The target site on the transcriptional regulator MraZ poses a mixed chemical problem. Greasy side chains sit among helix-borne lysines, next to strands and loops dotted with hydroxyl groups. A binder has to cover the hydrocarbon without stranding those charged and polar groups away from water.

The target sequence: MGKNGRKWRKNKNMSEISTEPNFYAGEFSKQLDEKRRVTIPAKWRFKGDEAENSYLAIPTTYGSISVMPPQMIADLHSKISKISMANPAKRKALSKFLSKSCTFGCDKQGRIMLGETILSHVGIAKDVCLVGMGATFEIWNPETRAKWLGESSEQDEVALLEELGL

The starting design, an 87-residue minibinder: SRRGRRLPAEGQERVQELLDFAEAFYDDPEDDSADERRYRRQIRAYKRQVGKGPAALRRQSRKRKNLPSLLDYLFDFLMNFVDYFDQ

Every structure and binding effect here is a computed estimate, not a measurement. Each mutant is compared with the parent sequence, meaning the best design so far.

What does Ser69Ile/Tyr84Asn do in the binder's fourth helix?

Result: This mutant is predicted to bind far worse. Ser69 only grazes target Met72, while Tyr84 rests against target Thr61. Losing that ring may hurt, but the mutant cannot be placed reliably, so the cause stays open.

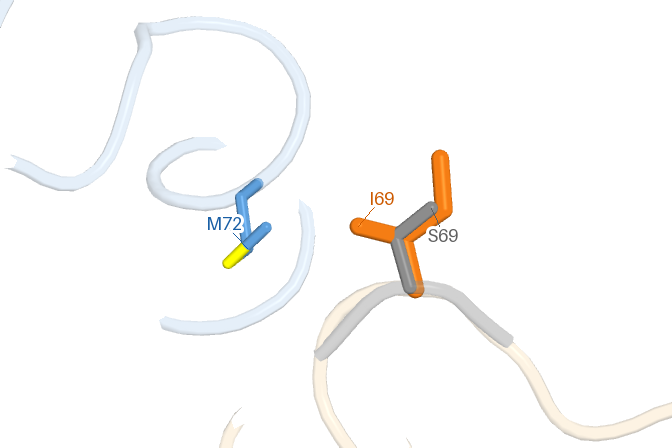
Ser69Ile overlaid on the parent's pose near target Met72, with the old side chain gray, the new one orange and target residues blue. Throughout, dashed lines are the polar contacts of just the one model drawn; the description keeps to bonds found in a majority of the models.

What about Phe77Leu/Phe81Glu, on the same helix?

Result: The pair is predicted to bind far better and becomes the parent sequence. Phe77 lay against target Ile58 and Thr60, which leucine merely brushes. Where Phe81 simply touched target Thr61, glutamate hydrogen-bonds to its side chain and backbone and also contacts Tyr62. Binder Asn80 gains a hydrogen bond to that tyrosine. Satisfying this polar loop plausibly outweighs the salt bridges lost elsewhere, though neither mutation is tested alone.

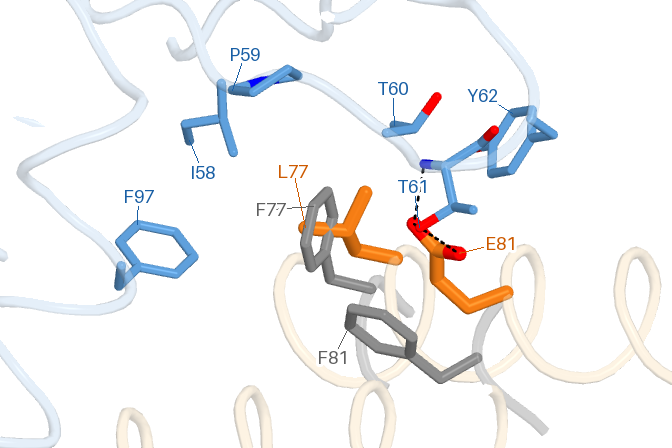
Phe77Leu/Phe81Glu with target Ile58, Thr60, Thr61 and Tyr62.

How does Glu13Leu/Ala24Thr/Ser69Phe fare?

Result: Predicted binding is worse. Binder position 13 has no lasting contact either way, Thr24 keeps alanine's contact with target Lys90, and Phe69 reaches target Ala135. Binder Phe21 loses target Leu98, but the contacts offer no clear culprit.

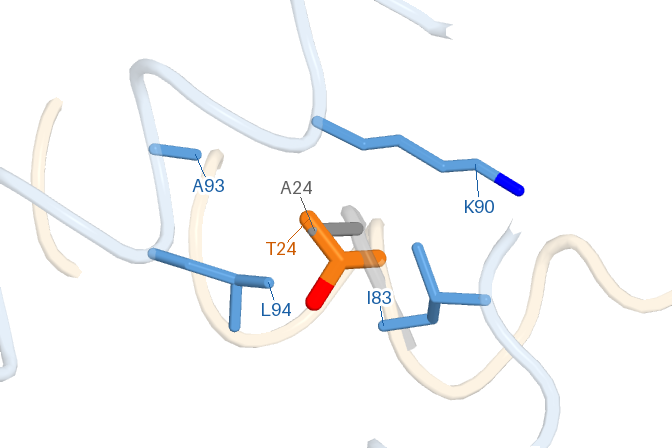
Ala24Thr with target Ile83, Lys90, Ala93 and Leu94.

What happens with Glu13Asp/Ala24Gly?

Result: The mutant is predicted to bind far worse. Position 13 stays off the interface, while Gly24 hardly reaches target Lys90, and the binder's Phe21 and Phe25 lose target Leu98 and Leu94, respectively. Glycine removes a methyl group and tends to loosen helices, which may unsettle this stretch.

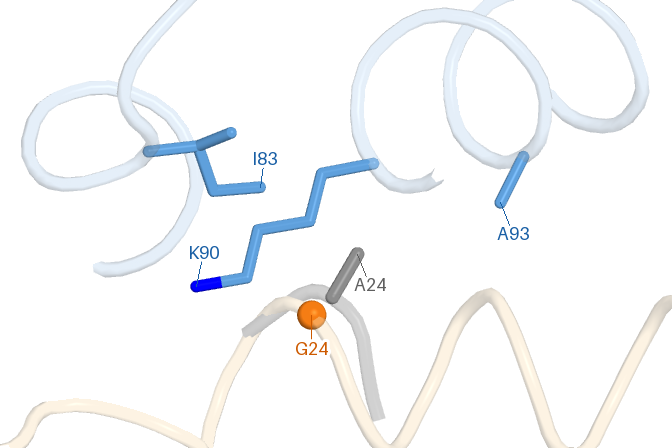
Ala24Gly with target Ile83, Lys90 and Ala93.

Where does Glu17Asp/Asn80Asp/Glu81Arg lead?

Result: Far worse binding is predicted, with no dependable bound structure. In the parent sequence, Glu17 pairs with target Lys100, while Asn80 and Glu81 hydrogen-bond to target Tyr62 and Thr61. Shortening the first and changing the charge of the others could disrupt any of these links.

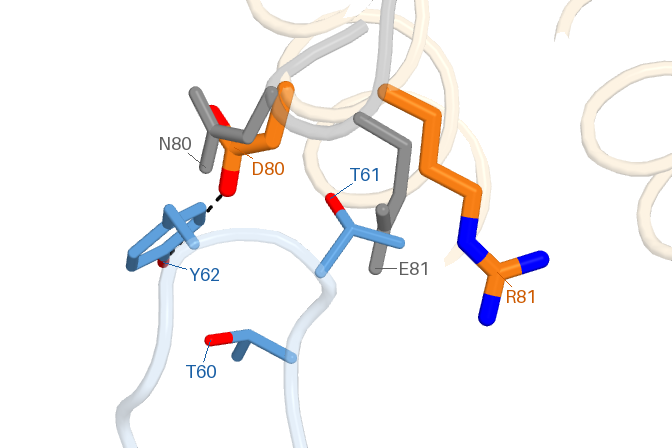
Asn80Asp/Glu81Arg with target Thr60, Thr61 and Tyr62.

And Asp27Gln/Glu81Lys?

Result: This one is also predicted to bind far worse, and its placement is uncertain. Binder Asp27 has a backbone hydrogen bond to target Lys90, which glutamine could in principle keep. Lysine, however, cannot accept hydrogen bonds from target Thr61 as Glu81 can, making the charge reversal the likelier cause.

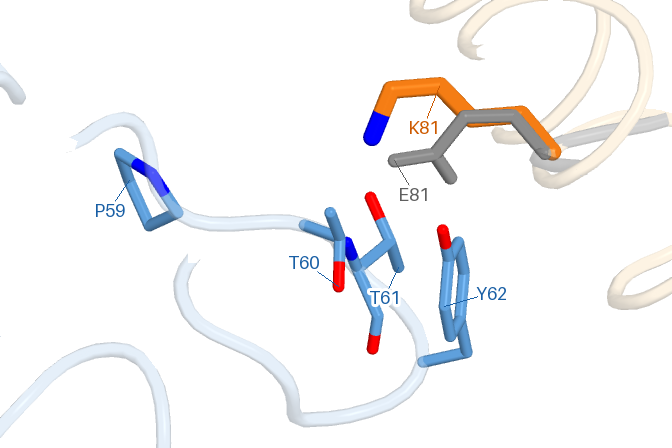
Glu81Lys overlaid on the parent's pose beside target Pro59 through Tyr62.

What does adding a hydroxyl through Phe21Tyr do?

Result: It is predicted to bind better and is carried forward. On the binder's first helix, Phe21 touched target Leu76, Leu94, Phe97 and Leu98. Tyrosine keeps Phe97 but trades the leucines for Ala93 and Lys96, and binder Phe25 now reaches Phe97 too. The more polar ring may suit this shifted position beside a lysine.

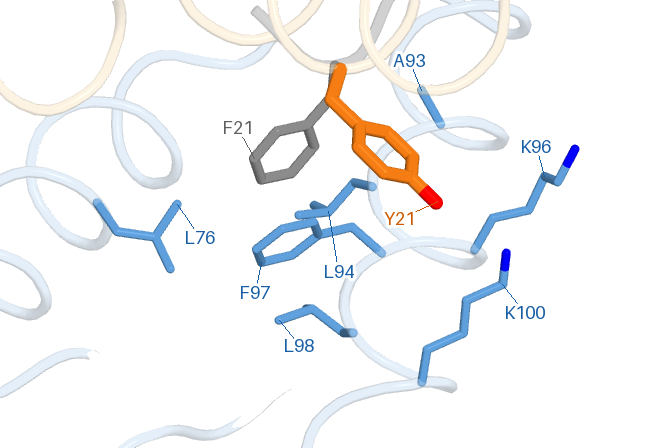
Phe21Tyr with target Leu76, Ala93, Leu94, Lys96, Phe97 and Leu98.

How about Glu23Gln/Phe25Trp?

Result: The prediction is far worse binding. Glu23 only skims target Lys90, whereas Phe25 nestles among target Leu76, Lys79, Ile83 and Phe97. Tryptophan may be too bulky there, though no trustworthy complex is available to check.

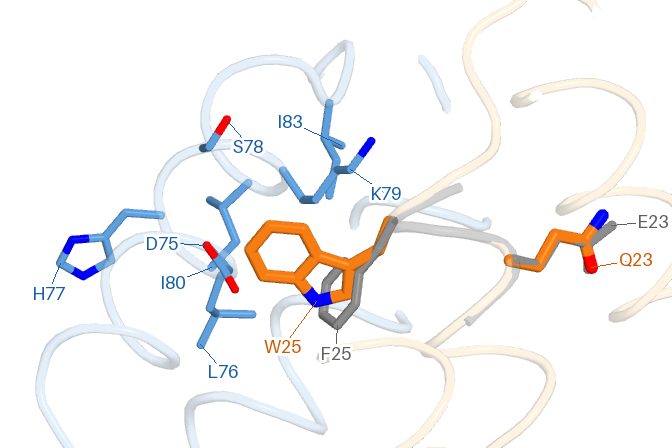
Glu23Gln/Phe25Trp overlaid on the parent's pose near target Leu76, Lys79, Ile80 and Ile83.

What comes of Tyr21Leu/Phe25Ile/Asn66Gln?

Result: The trio is predicted to bind better and becomes the parent sequence. Leu21 retains target Phe97, Ile25 retains target Leu76 and Lys79, and loop position 66 still makes no regular contact. Binder Glu17 regains contact with target Lys96, and Asp27 its salt bridge to target Lys90. Smaller hydrophobic side chains may let the helix settle against these lysines, but the gain belongs to the set.

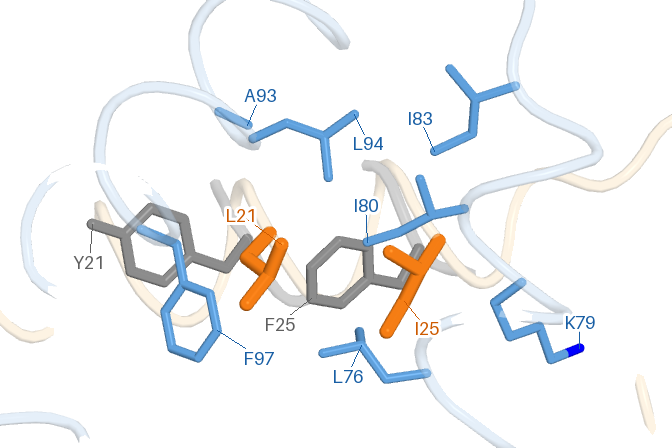
Tyr21Leu/Phe25Ile with target Leu76, Lys79 and Phe97.

What is the effect of Leu70Tyr?

Result: It is predicted to bind far worse. From the fourth helix, Leu70 fits against target Met72, Asp75 and Leu76. No convincing arrangement emerges for tyrosine, whose rigid, hydroxyl-tipped ring probably fits this spot poorly.

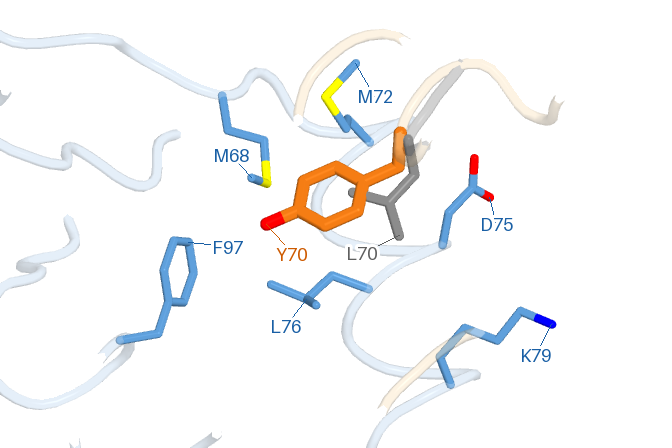
Leu70Tyr overlaid on the parent's pose near target Met72, Asp75 and Leu76.

How does Tyr26Gln compare?

Result: Binding is expected to be far worse. Binder Tyr26 lies against target Lys79, and a flat ring can cover a lysine's hydrocarbon stem as glutamine cannot. That explanation is tentative, since the mutant's position on the target is unresolved.

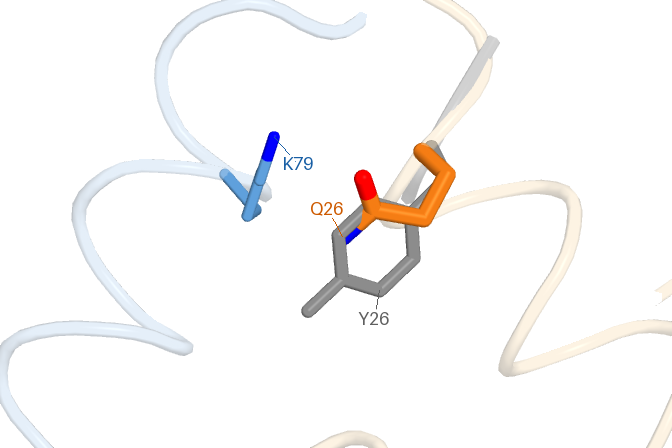
Tyr26Gln overlaid on the parent's pose beside target Lys79.

What about Phe85Asn, near the binder's end?

Result: It is predicted to bind about the same, and the parent sequence stays. Asparagine gives up the ring's contact with target Thr61. Binder Tyr84 loses that threonine too, while Arg14 picks it up, so Phe85 appears dispensable.

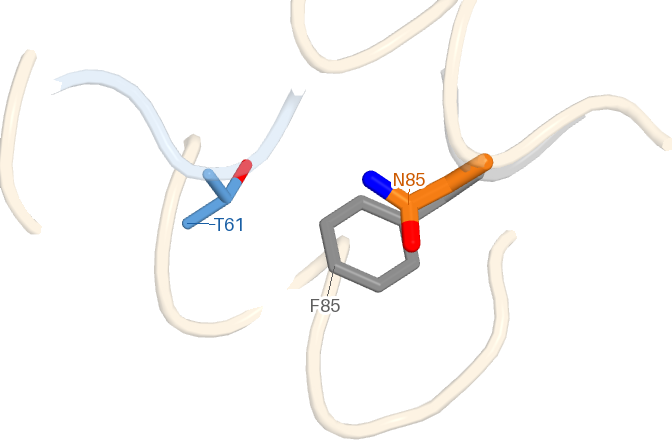
Phe85Asn with target Thr61.

What does Glu36Asp/Leu70Met change?

Result: The pair is predicted to bind far worse. On the second helix, Asp36 preserves the salt bridge to target Lys79. Met70 keeps target Met72 and Leu76 while swapping Asp75 for Met68. Such modest shifts do not explain so large a drop.

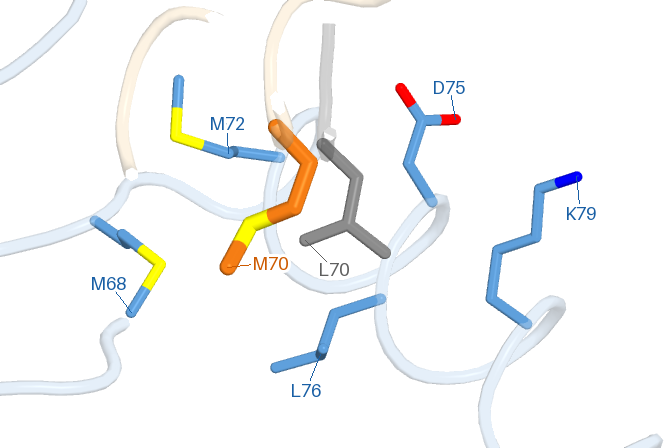
Leu70Met with target Met68, Met72, Asp75 and Leu76.

How does Tyr84Ile turn out?

Result: Worse binding is predicted. Isoleucine still touches target Thr61 and Tyr62, but binder Glu81 loses its hydrogen bond to the Thr61 backbone and its contact with Tyr62. The binder's tyrosine may help hold the glutamate against this loop.

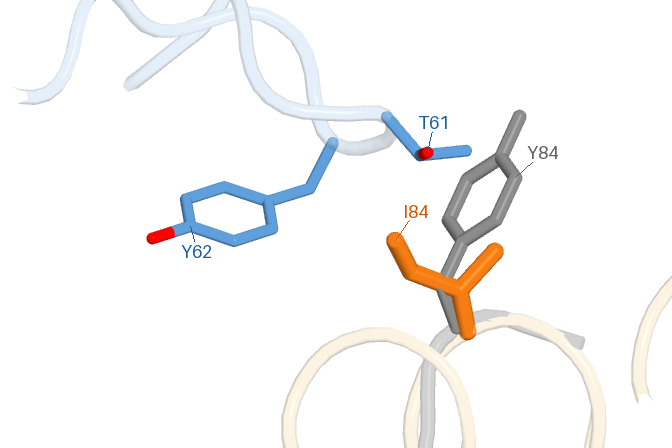
Tyr84Ile with target Thr61 and Tyr62.

And Leu70Arg/Asn80Glu?

Result: This mutant is predicted to bind far worse and finds no reliable placement. Arginine would bring a charge beside hydrophobic target Met72 and Leu76, while glutamate might disturb Asn80's hydrogen bond to target Tyr62. Either could be responsible.

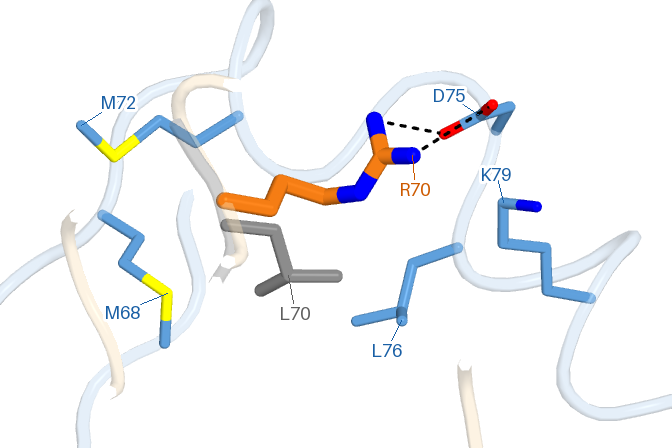
Leu70Arg with target Met72, Asp75, Leu76 and Lys79.

What follows from Glu81Ile/Phe85Pro?

Result: Modelled binding gets worse. Ile81 touches target Thr61, but its side chain cannot make glutamate's hydrogen bonds. Pro85 loses contact with that threonine. Since removing Phe85 was tolerated earlier, suspicion falls on position 81, although proline could also distort the helix.

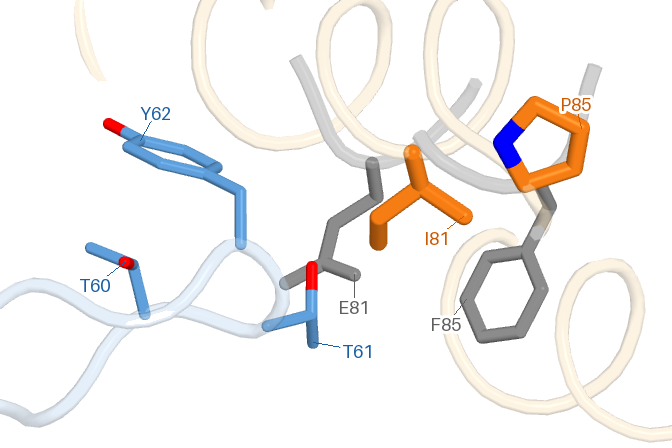
Glu81Ile/Phe85Pro with target Thr60, Thr61 and Tyr62.

How does Asp20Thr/Asn80His fare?

Result: It is predicted to bind worse. Thr20 makes fuller contact with target Ala93 than aspartate did, but His80 touches target Tyr62 without asparagine's hydrogen bond. Binder Glu17 also loses its salt bridge to target Lys100, and Glu81 its bond to the target's Thr61 backbone. The added packing seems not to repay these polar losses.

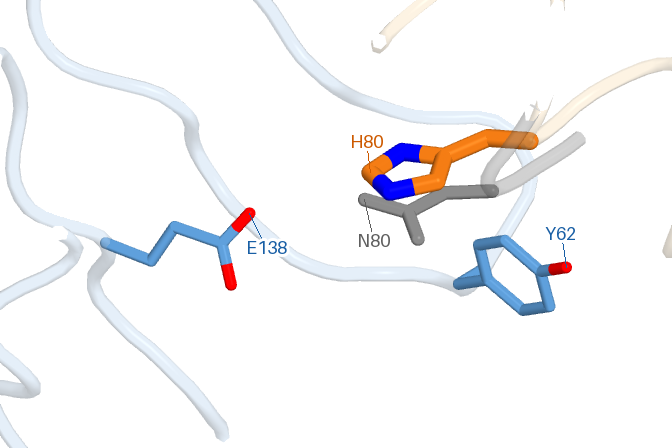
Asn80His with target Tyr62 and Glu138.

The best design in the series is the Tyr21Leu/Phe25Ile/Asn66Gln mutant. It differs from the start by Phe21Leu/Phe25Ile/Asn66Gln/Phe77Leu/Phe81Glu and is predicted to bind far better, with a confidently modelled interface.

Its sequence: SRRGRRLPAEGQERVQELLDLAEAIYDDPEDDSADERRYRRQIRAYKRQVGKGPAALRRQSRKRKQLPSLLDYLFDLLMNEVDYFDQ

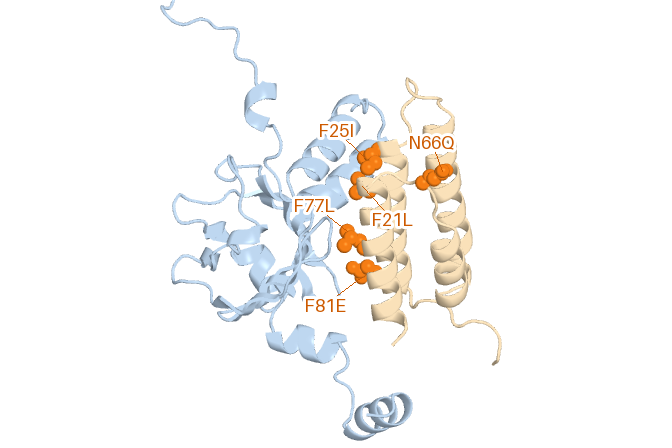
The whole final complex, with the target pale blue, the binder pale orange and side chains that differ from the start as orange spheres.

For this MraZ site, the predictions favor compact hydrophobic side chains against the target's helices: binder Leu21 on Phe97, Ile25 on Leu76 and Lys79, and Leu70 on Met72 and Leu76. Binder Tyr73, never varied, adds packing and a hydrogen bond to target Ser66. Around this core, the target's lysines are met by both packing and charge. Binder Tyr26 covers Lys79 and Ala24 touches Lys90, while binder Glu17, Asp27, Asp28 and Glu36 pair with Lys100, Lys90, Lys82 and Lys79, respectively. At the target's Thr61 and Tyr62, the favored partners are the hydrogen-bonding Glu81 and Asn80, backed by the ring of Tyr84.

The predictions argue most directly against tyrosine at binder position 70, glutamine at 26 and isoleucine at 84. With less certainty, because these mutations came in combinations, they also disfavor glycine at 24, tryptophan at 25, methionine or arginine at 70, replacing Asn80, and a positive or hydrophobic side chain at 81.